Scientist: The target is an Ig-like domain of human immunoglobulin heavy constant alpha 1.

Its sequence: PEVHLLPPPSEELALNELVTLTCLARGFSPKDVLVRWLQGSQELPREKYLTWASRQEPSQGTTTFAVTSILRVAAEDWKKGDTFSCMVGHEALPLAFTQKTID

The starting minibinder: SEEERRRREERERLLRFIDVFEPSVREEYREYMALRRARGGGDEEIEEKLDHLRRLLRMFRRWREKAERQ

Predicted complex (target, then binder):
Amino acid sequence: PEVHLLPPPSEELALNELVTLTCLARGFSPKDVLVRWLQGSQELPREKYLTWASRQEPSQGTTTFAVTSILRVAAEDWKKGDTFSCMVGHEALPLAFTQKTID
Amino acid sequence: SEEERRRREERERLLRFIDVFEPSVREEYREYMALRRARGGGDEEIEEKLDHLRRLLRMFRRWREKAERQ
């Protein structure tokens, strides 16, 4: 499975209000996956972000799934260098979870 | 051996991950159960979410049991 944490679009940075961080996990099976976000080392309340249900990927052969989660944070926090992490838990990951960090 | 040490480290990391995030999943489950009661059941999206959360909690239980066997 692959986990990708994407930075905000440059258009959001120019507006200097809120920026969107995107966490994508893909290529996993079975479909059950945990996604949580951290600011620094502190878990963010679930109200601060959206996570869609895992969806089957179009594939030829092995059935795999993908999940997307987005976190909107104050541009101020992003620009001052706060650390944001996406935590993904899944049984197929090497340690059952992975953490991707961006700042 | 190096393999035994690696497995021990992995077990410890997994148990810490479970300890940190299982409460968060249980809280989310309670929230959706409360929402289901408020709406009287029958909401397909809520039921699907509850099923997902139940599977996650079973997954945490299986992971913890596996770690304890080591």
């Amino acid at each position: 499975p692959e986990v990708h944490l994407l930075p905000p679009p440059s258009e959001e940075l120019a507006l200097n209000e809120l920026v969107t961080l995107t966490c994508l996990a893909r290529g996993f099976s079975p479909k059950d996956v945990l996604v949580r976000w951290l600011q620094g080392s502190q878990e963010l309340p679930r109200e601060k972000y959206l996570t869609w249900a895992s969806r089957q990927e179009p594939s030829q052969g092995t059935t795999t799934f993908a999940v997307t989660s987005i976190l909107r944070v104050a541009a101020e926090d992003w620009k001052k260098g706060d650390t944001f992490s996406c935590m993904v838990g899944h049984e197929a990951l090497p340690l059952a979870f992975t953490q991707k960090t961006i700042d | 051996s190096e393999e035994e040490r690696r497995r021990r480290e992995e077990r410890e990391r997994l148990l810490r991950f479970i300890d940190v995030f299982e409460p968060s999943v249980r809280e989310e489950y309670r929230e959706y159960m409360a929402l289901r009661r408020a709406r009287g059941g029958g909401d397909e999206e809520i039921e699907e979410k509850l099923d997902h959360l139940r599977r996650l909690l079973r997954m945490f239980r299986r992971w913890r049991e596996k770690a304890e066997r080591q």

Every structure and binding outcome we discuss is a computational prediction, not a measurement.

The first candidate has arginine in place of Lys66, a residue in the binder's second helix with no steady target contact. Any binding benefit?

Colleague: Yes, a predicted benefit, and this becomes the best design so far. Arg66 brushes the target's loop residues Pro94, Leu95 and Ala96, and binder Phe60 now rests against target Leu34. Arginine's longer reach may help, though such light contact explains little.

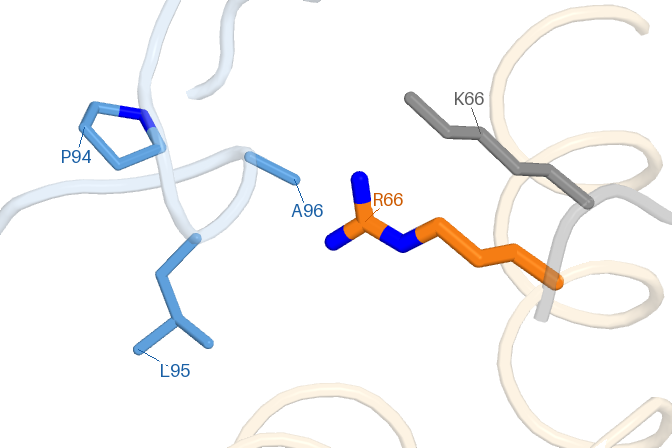
Arginine in place of binder Lys66, with the old side chain gray, the new one orange, and target Pro94, Leu95 and Ala96 blue. Throughout, dashed lines are the polar contacts of just the one model drawn; the discussion ignores those that don't recur across predictions.

Scientist: Next come methionine in place of Val20 and phenylalanine in place of Trp63. Val20, in the first helix, grazes target Glu43, while Trp63, in the second, lies against target Gly89, His90, Glu91 and Ala96. Should this be considered a gain-of-binding variant?

Colleague: No, the prediction is that it probably loses binding, so it is set aside. Met20 lightly touches target Leu38, Ser41 and Glu43. Phe63 keeps target Glu91 and Ala96 but loses Gly89 and His90. The smaller ring may be responsible, but this candidate can't separate the mutations.

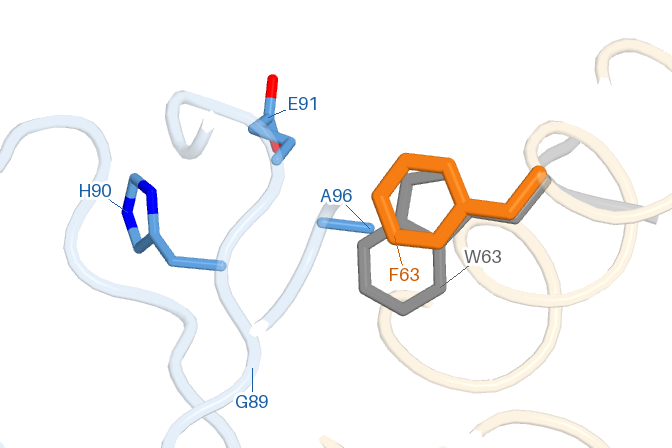
Phenylalanine in place of binder Trp63, with target Gly89, His90, Glu91 and Ala96.

Scientist: Take phenylalanine in place of Trp63 alone, against that same target patch. Is it expected to enhance or reduce affinity?

Colleague: It's expected to reduce it, so the mutation isn't kept. Phe63 again lets go of target Gly89 and His90, and binder Phe17 and Phe60 lose target Leu34. In this setting, tryptophan's larger ring seems to cover the patch better.

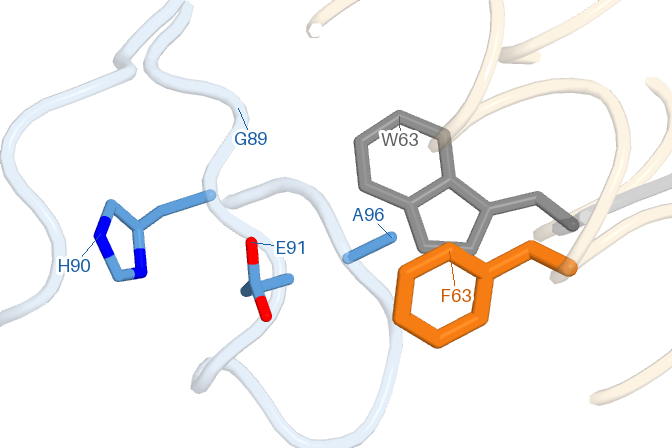
Phenylalanine in place of binder Trp63, beside target Gly89, His90, Glu91 and Ala96.

Scientist: Binder Gly41 sits in a loop, without lasting target contact. Any binding benefit from proline in place of Gly41?

Colleague: No predicted benefit and no harm, so glycine stays. Pro41 makes no steady contact either, which probably explains the tolerance. A salt bridge appears between binder Glu48 and target Lys31, without evident advantage.

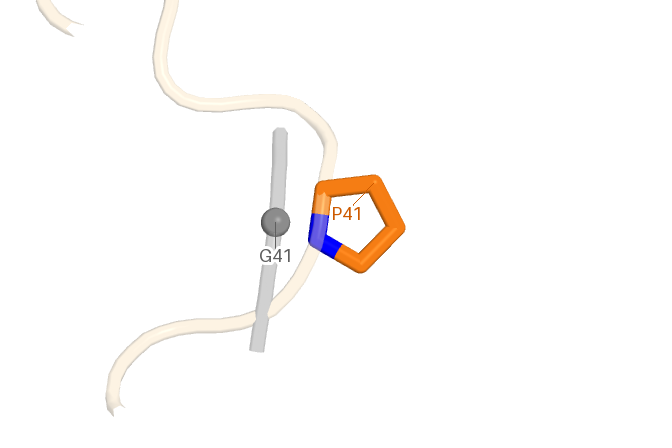
Proline in place of binder Gly41, with no target residue near enough to draw.

Scientist: Arg55, in the binder's second helix, presses against target Asp32 and forms a salt bridge with it. Does histidine in place of Arg55 count as a gain of binding?

Colleague: No, it loses heavily in predicted binding and is dropped. The binder can't be placed confidently on the target, so there are no reliable new contacts. Histidine is shorter and mostly uncharged, so it likely can't maintain the pairing with that aspartate.

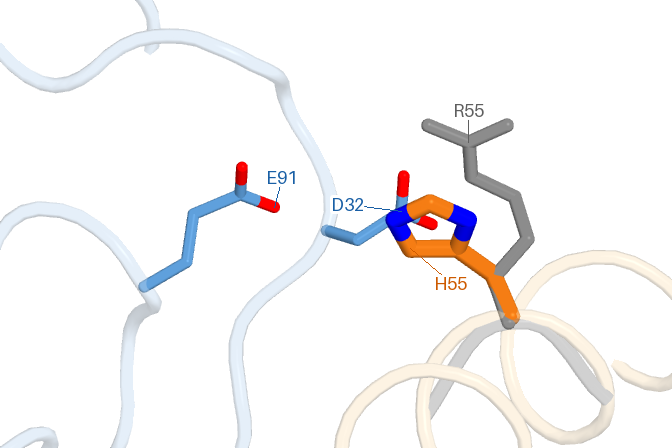
Histidine in place of binder Arg55, with target Asp32 and Glu91.

Scientist: Now the first helix gets alanine in place of Arg13 and leucine in place of Phe21. Arg13 skims target Leu95 and Phe97, while Phe21 nestles among target Leu34, Arg36, Leu38, Glu43 and Met87. Is the pair affinity-enhancing or affinity-reducing?

Colleague: It's expected to be sharply reducing, and isn't carried forward. No trustworthy bound arrangement emerges. Leucine probably can't span the target's strands as the aromatic ring does, although the pair doesn't isolate either mutation.

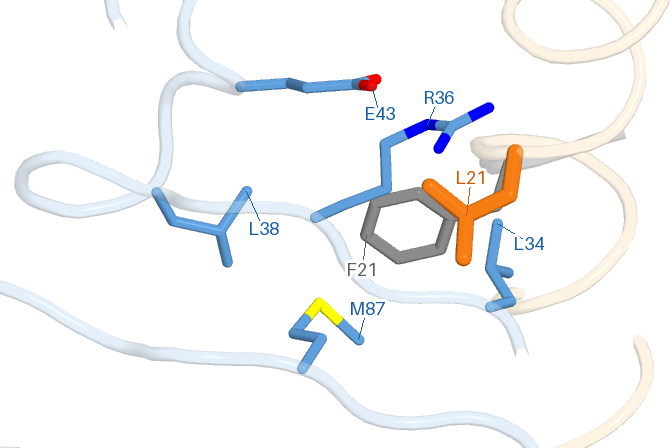
Leucine in place of binder Phe21, with target Leu34, Arg36, Leu38, Glu43 and Met87.

Scientist: Any binding benefit from alanine in place of Arg13 together with phenylalanine in place of Trp63? The arginine grazes target Leu95 and Phe97, and the tryptophan covers target Gly89, His90, Glu91 and Ala96.

Colleague: Yes, a predicted benefit, and both join Arg66 in the best design so far. Ala13 settles against target Phe97, and Phe63 contacts target His90, Glu91 and Ala96. Binder Phe17 picks up target Gly89, and binder Arg66 hydrogen-bonds to the backbone of target Glu91. Since Phe63 alone fares worse, Ala13 makes the difference here, perhaps because a small side chain lets the helix sit closer.

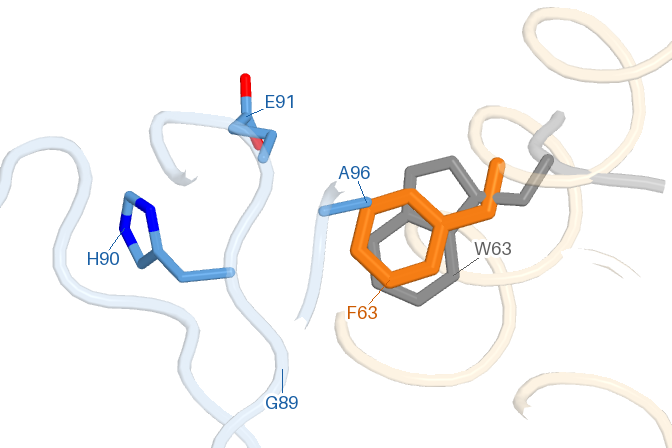
Phenylalanine in place of binder Trp63, shown with target Gly89, His90, Glu91 and Ala96.

Scientist: Glu10, in the binder's first helix, leans on target Leu95. Should aspartate in place of Glu10 be considered a gain-of-binding variant?

Colleague: Yes, it gains slightly in predicted binding and is kept. Asp10 still leans on target Leu95, with the same charge on a shorter side chain. The contacts don't explain the gain.

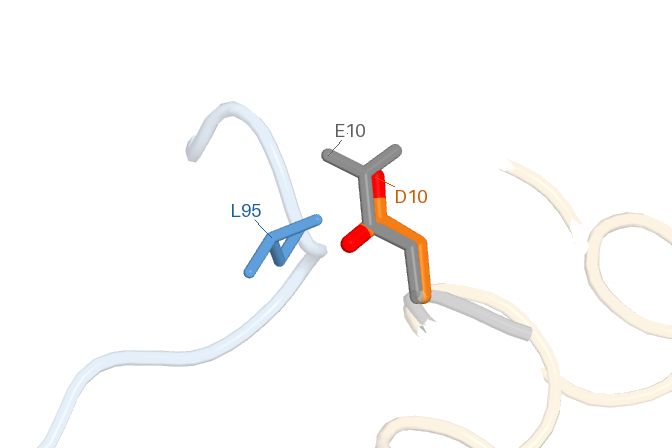
Aspartate in place of binder Glu10, with target Leu95.

Scientist: One turn along, binder Leu14 rests on target Ala96. Is valine in place of Leu14 expected to enhance or reduce affinity?

Colleague: It's expected to reduce it, so leucine stays. Val14 meets target Leu95 instead, binder Phe17 trades target Gly89 for Ala96, and binder Phe21 loses target Leu34. The shorter, beta-branched valine is less suited to a helix and may unsettle the neighbouring aromatic packing.

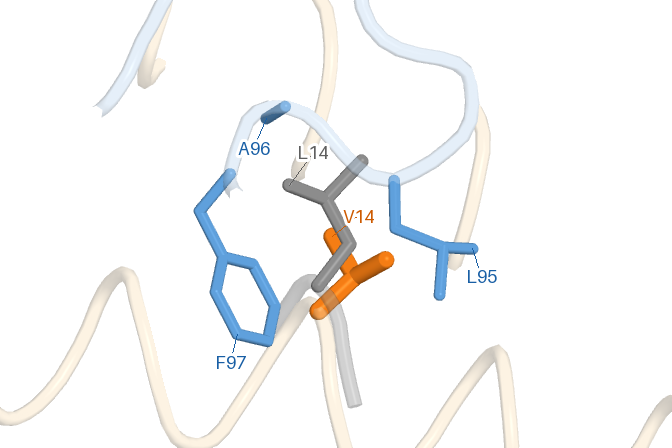
Valine in place of binder Leu14, with target Leu95, Ala96 and Phe97.

Scientist: Val25, also in the first helix, only just reaches target Leu34 and Arg36. Any binding benefit from glutamine in place of Val25?

Colleague: None. It's a large predicted liability, and valine stays. The binder's position becomes uncertain. Valine's faint contacts hardly account for that, but a longer, polar side chain may fit poorly beside the hydrophobic patch around target Leu34.

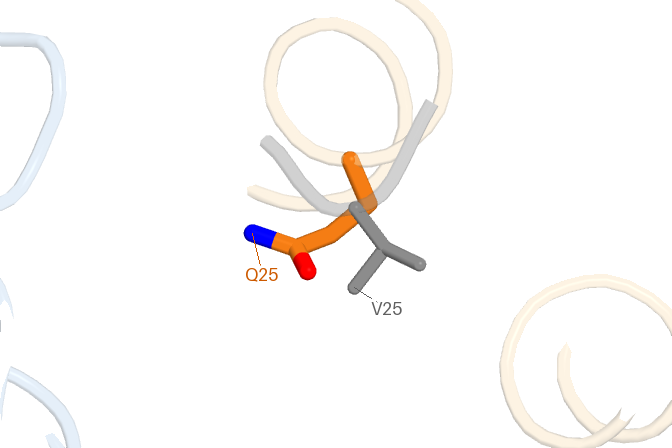
Glutamine in place of binder Val25, with the old binder overlaid on the new pose and no target residue close enough to draw.

Scientist: Does methionine in place of Phe21 make a gain-of-binding variant? That binder ring contacts target Leu34, Arg36, Leu38, Glu43 and Met87.

Colleague: No, modelled binding falls steeply, so phenylalanine stays. Met21 holds target Leu34 and Arg36 but loses Leu38, Glu43 and Met87. Binder Ala13, Leu14 and Phe17 also lose packing. Together with the leucine candidate, this suggests that the site needs a broad, rigid ring as well as hydrophobicity.

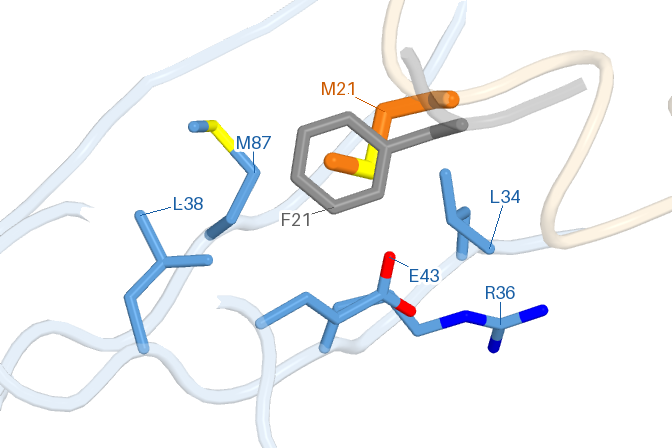
Methionine in place of binder Phe21, with target Leu34, Arg36, Leu38, Glu43 and Met87.

Scientist: Arg16, in the binder's first helix, has no consistent target contact. Is glycine in place of Arg16 affinity-enhancing or affinity-reducing?

Colleague: It's expected to be slightly enhancing, and enters the best design so far. Gly16 makes no steady contact either, and glycine usually destabilizes helices, so the reason is unclear.

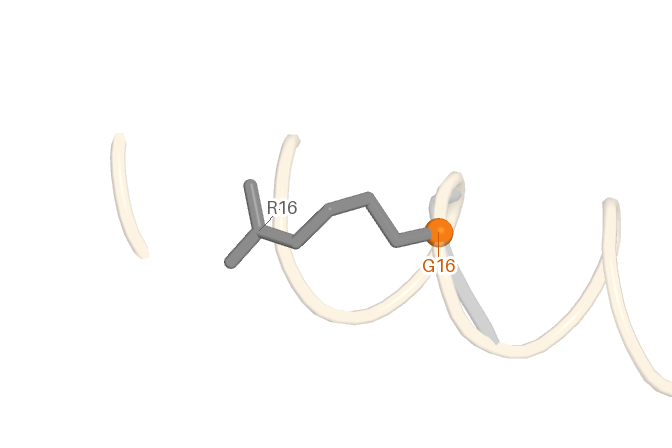
Glycine in place of binder Arg16, with no target residue within drawing range.

Scientist: Arg69 lies in the loop at the binder's end and doesn't steadily engage the target. Any binding benefit from alanine in place of Arg69?

Colleague: Neither benefit nor harm is predicted, and arginine stays. Ala69 is similarly disengaged. Binder Arg55 loses its salt bridge to target Asp32 here at no apparent net cost, so that bridge alone may not explain the histidine result.

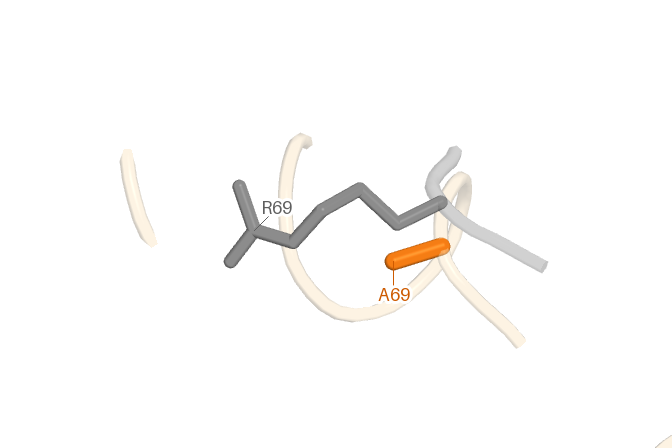
Alanine in place of binder Arg69, with no target residue close enough to show.

Scientist: Binder Val20 now has no stable target contact. Should methionine in place of Val20, on its own, be considered a gain of binding?

Colleague: No, predicted binding is neutral, so valine stays. Met20 skims target Leu38, Ser41 and Glu43, presumably too lightly to matter.

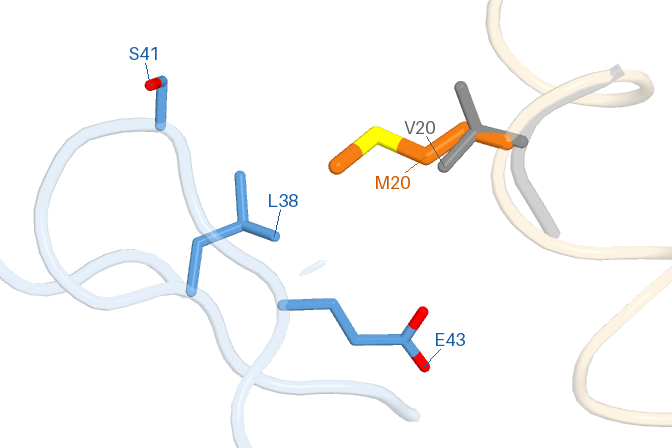
Methionine in place of binder Val20, with target Leu38, Ser41 and Glu43.

Scientist: Met59, in the binder's second helix, lies against target Asp32. Is asparagine in place of Met59 expected to enhance or reduce affinity?

Colleague: It's expected to reduce it greatly, so methionine stays. The prediction gives no dependable placement for the binder. A short, polar asparagine probably can't fill the same space, and it may also weaken the helix.

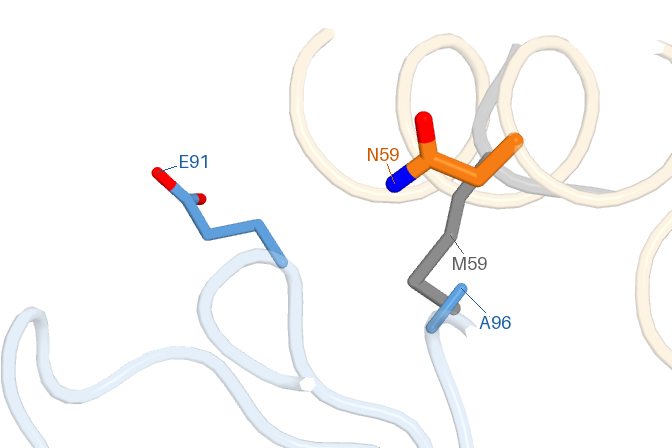
Asparagine in place of binder Met59, with the old binder overlaid on the new pose and target Glu91 and Ala96 drawn.

Scientist: Which design is best overall?

Colleague: The one with aspartate in place of Glu10, alanine in place of Arg13, glycine in place of Arg16, phenylalanine in place of Trp63 and arginine in place of Lys66. Its predicted binding is far better than the starting design's, and its interface is confidently modelled.

Its sequence: SEEERRRREDREALLGFIDVFEPSVREEYREYMALRRARGGGDEEIEEKLDHLRRLLRMFRRFRERAERQ

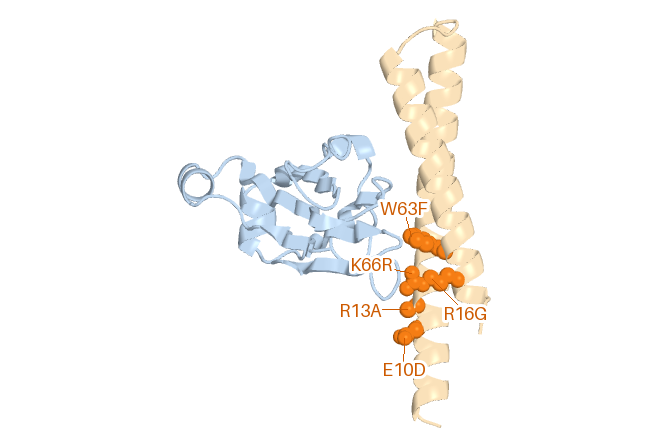
The whole final complex, with the target pale blue, the binder pale orange, and side chains that differ from the start as orange spheres.

Scientist: So what does this target want from a binder?

Colleague: The predictions favor aromatic rings over its hydrophobic strand surface. Binder Phe21 covers target Leu34, Leu38 and Met87, and binder Phe17 extends that cover to target Gly89 and Phe97. Binder Leu56 and Phe60 also meet target Leu34.

Around the target's stretch from His90 to Phe97, they favor a small alanine at binder position 13, leucine at 14 and, slightly, aspartate at 10. Position 63 holds an aromatic ring, with phenylalanine coming out ahead only alongside Ala13. Binder Arg66 hydrogen-bonds to the backbone of target Glu91 and Leu93.

Polar partners line the edges. Binder Ser24 hydrogen-bonds to target Arg36 and Glu43, binder Glu28 pairs with target Arg36 and Arg46, and binder Glu31 shares the latter. Binder Arg55 and Arg62 pair with target Asp32 and Glu91, respectively.

In the binder, the predictions argue against giving up the ring at 21, shortening leucine to valine at 14, putting histidine at 55, or replacing the hydrophobic Val25 and Met59 with polar amides, however modest their contacts look.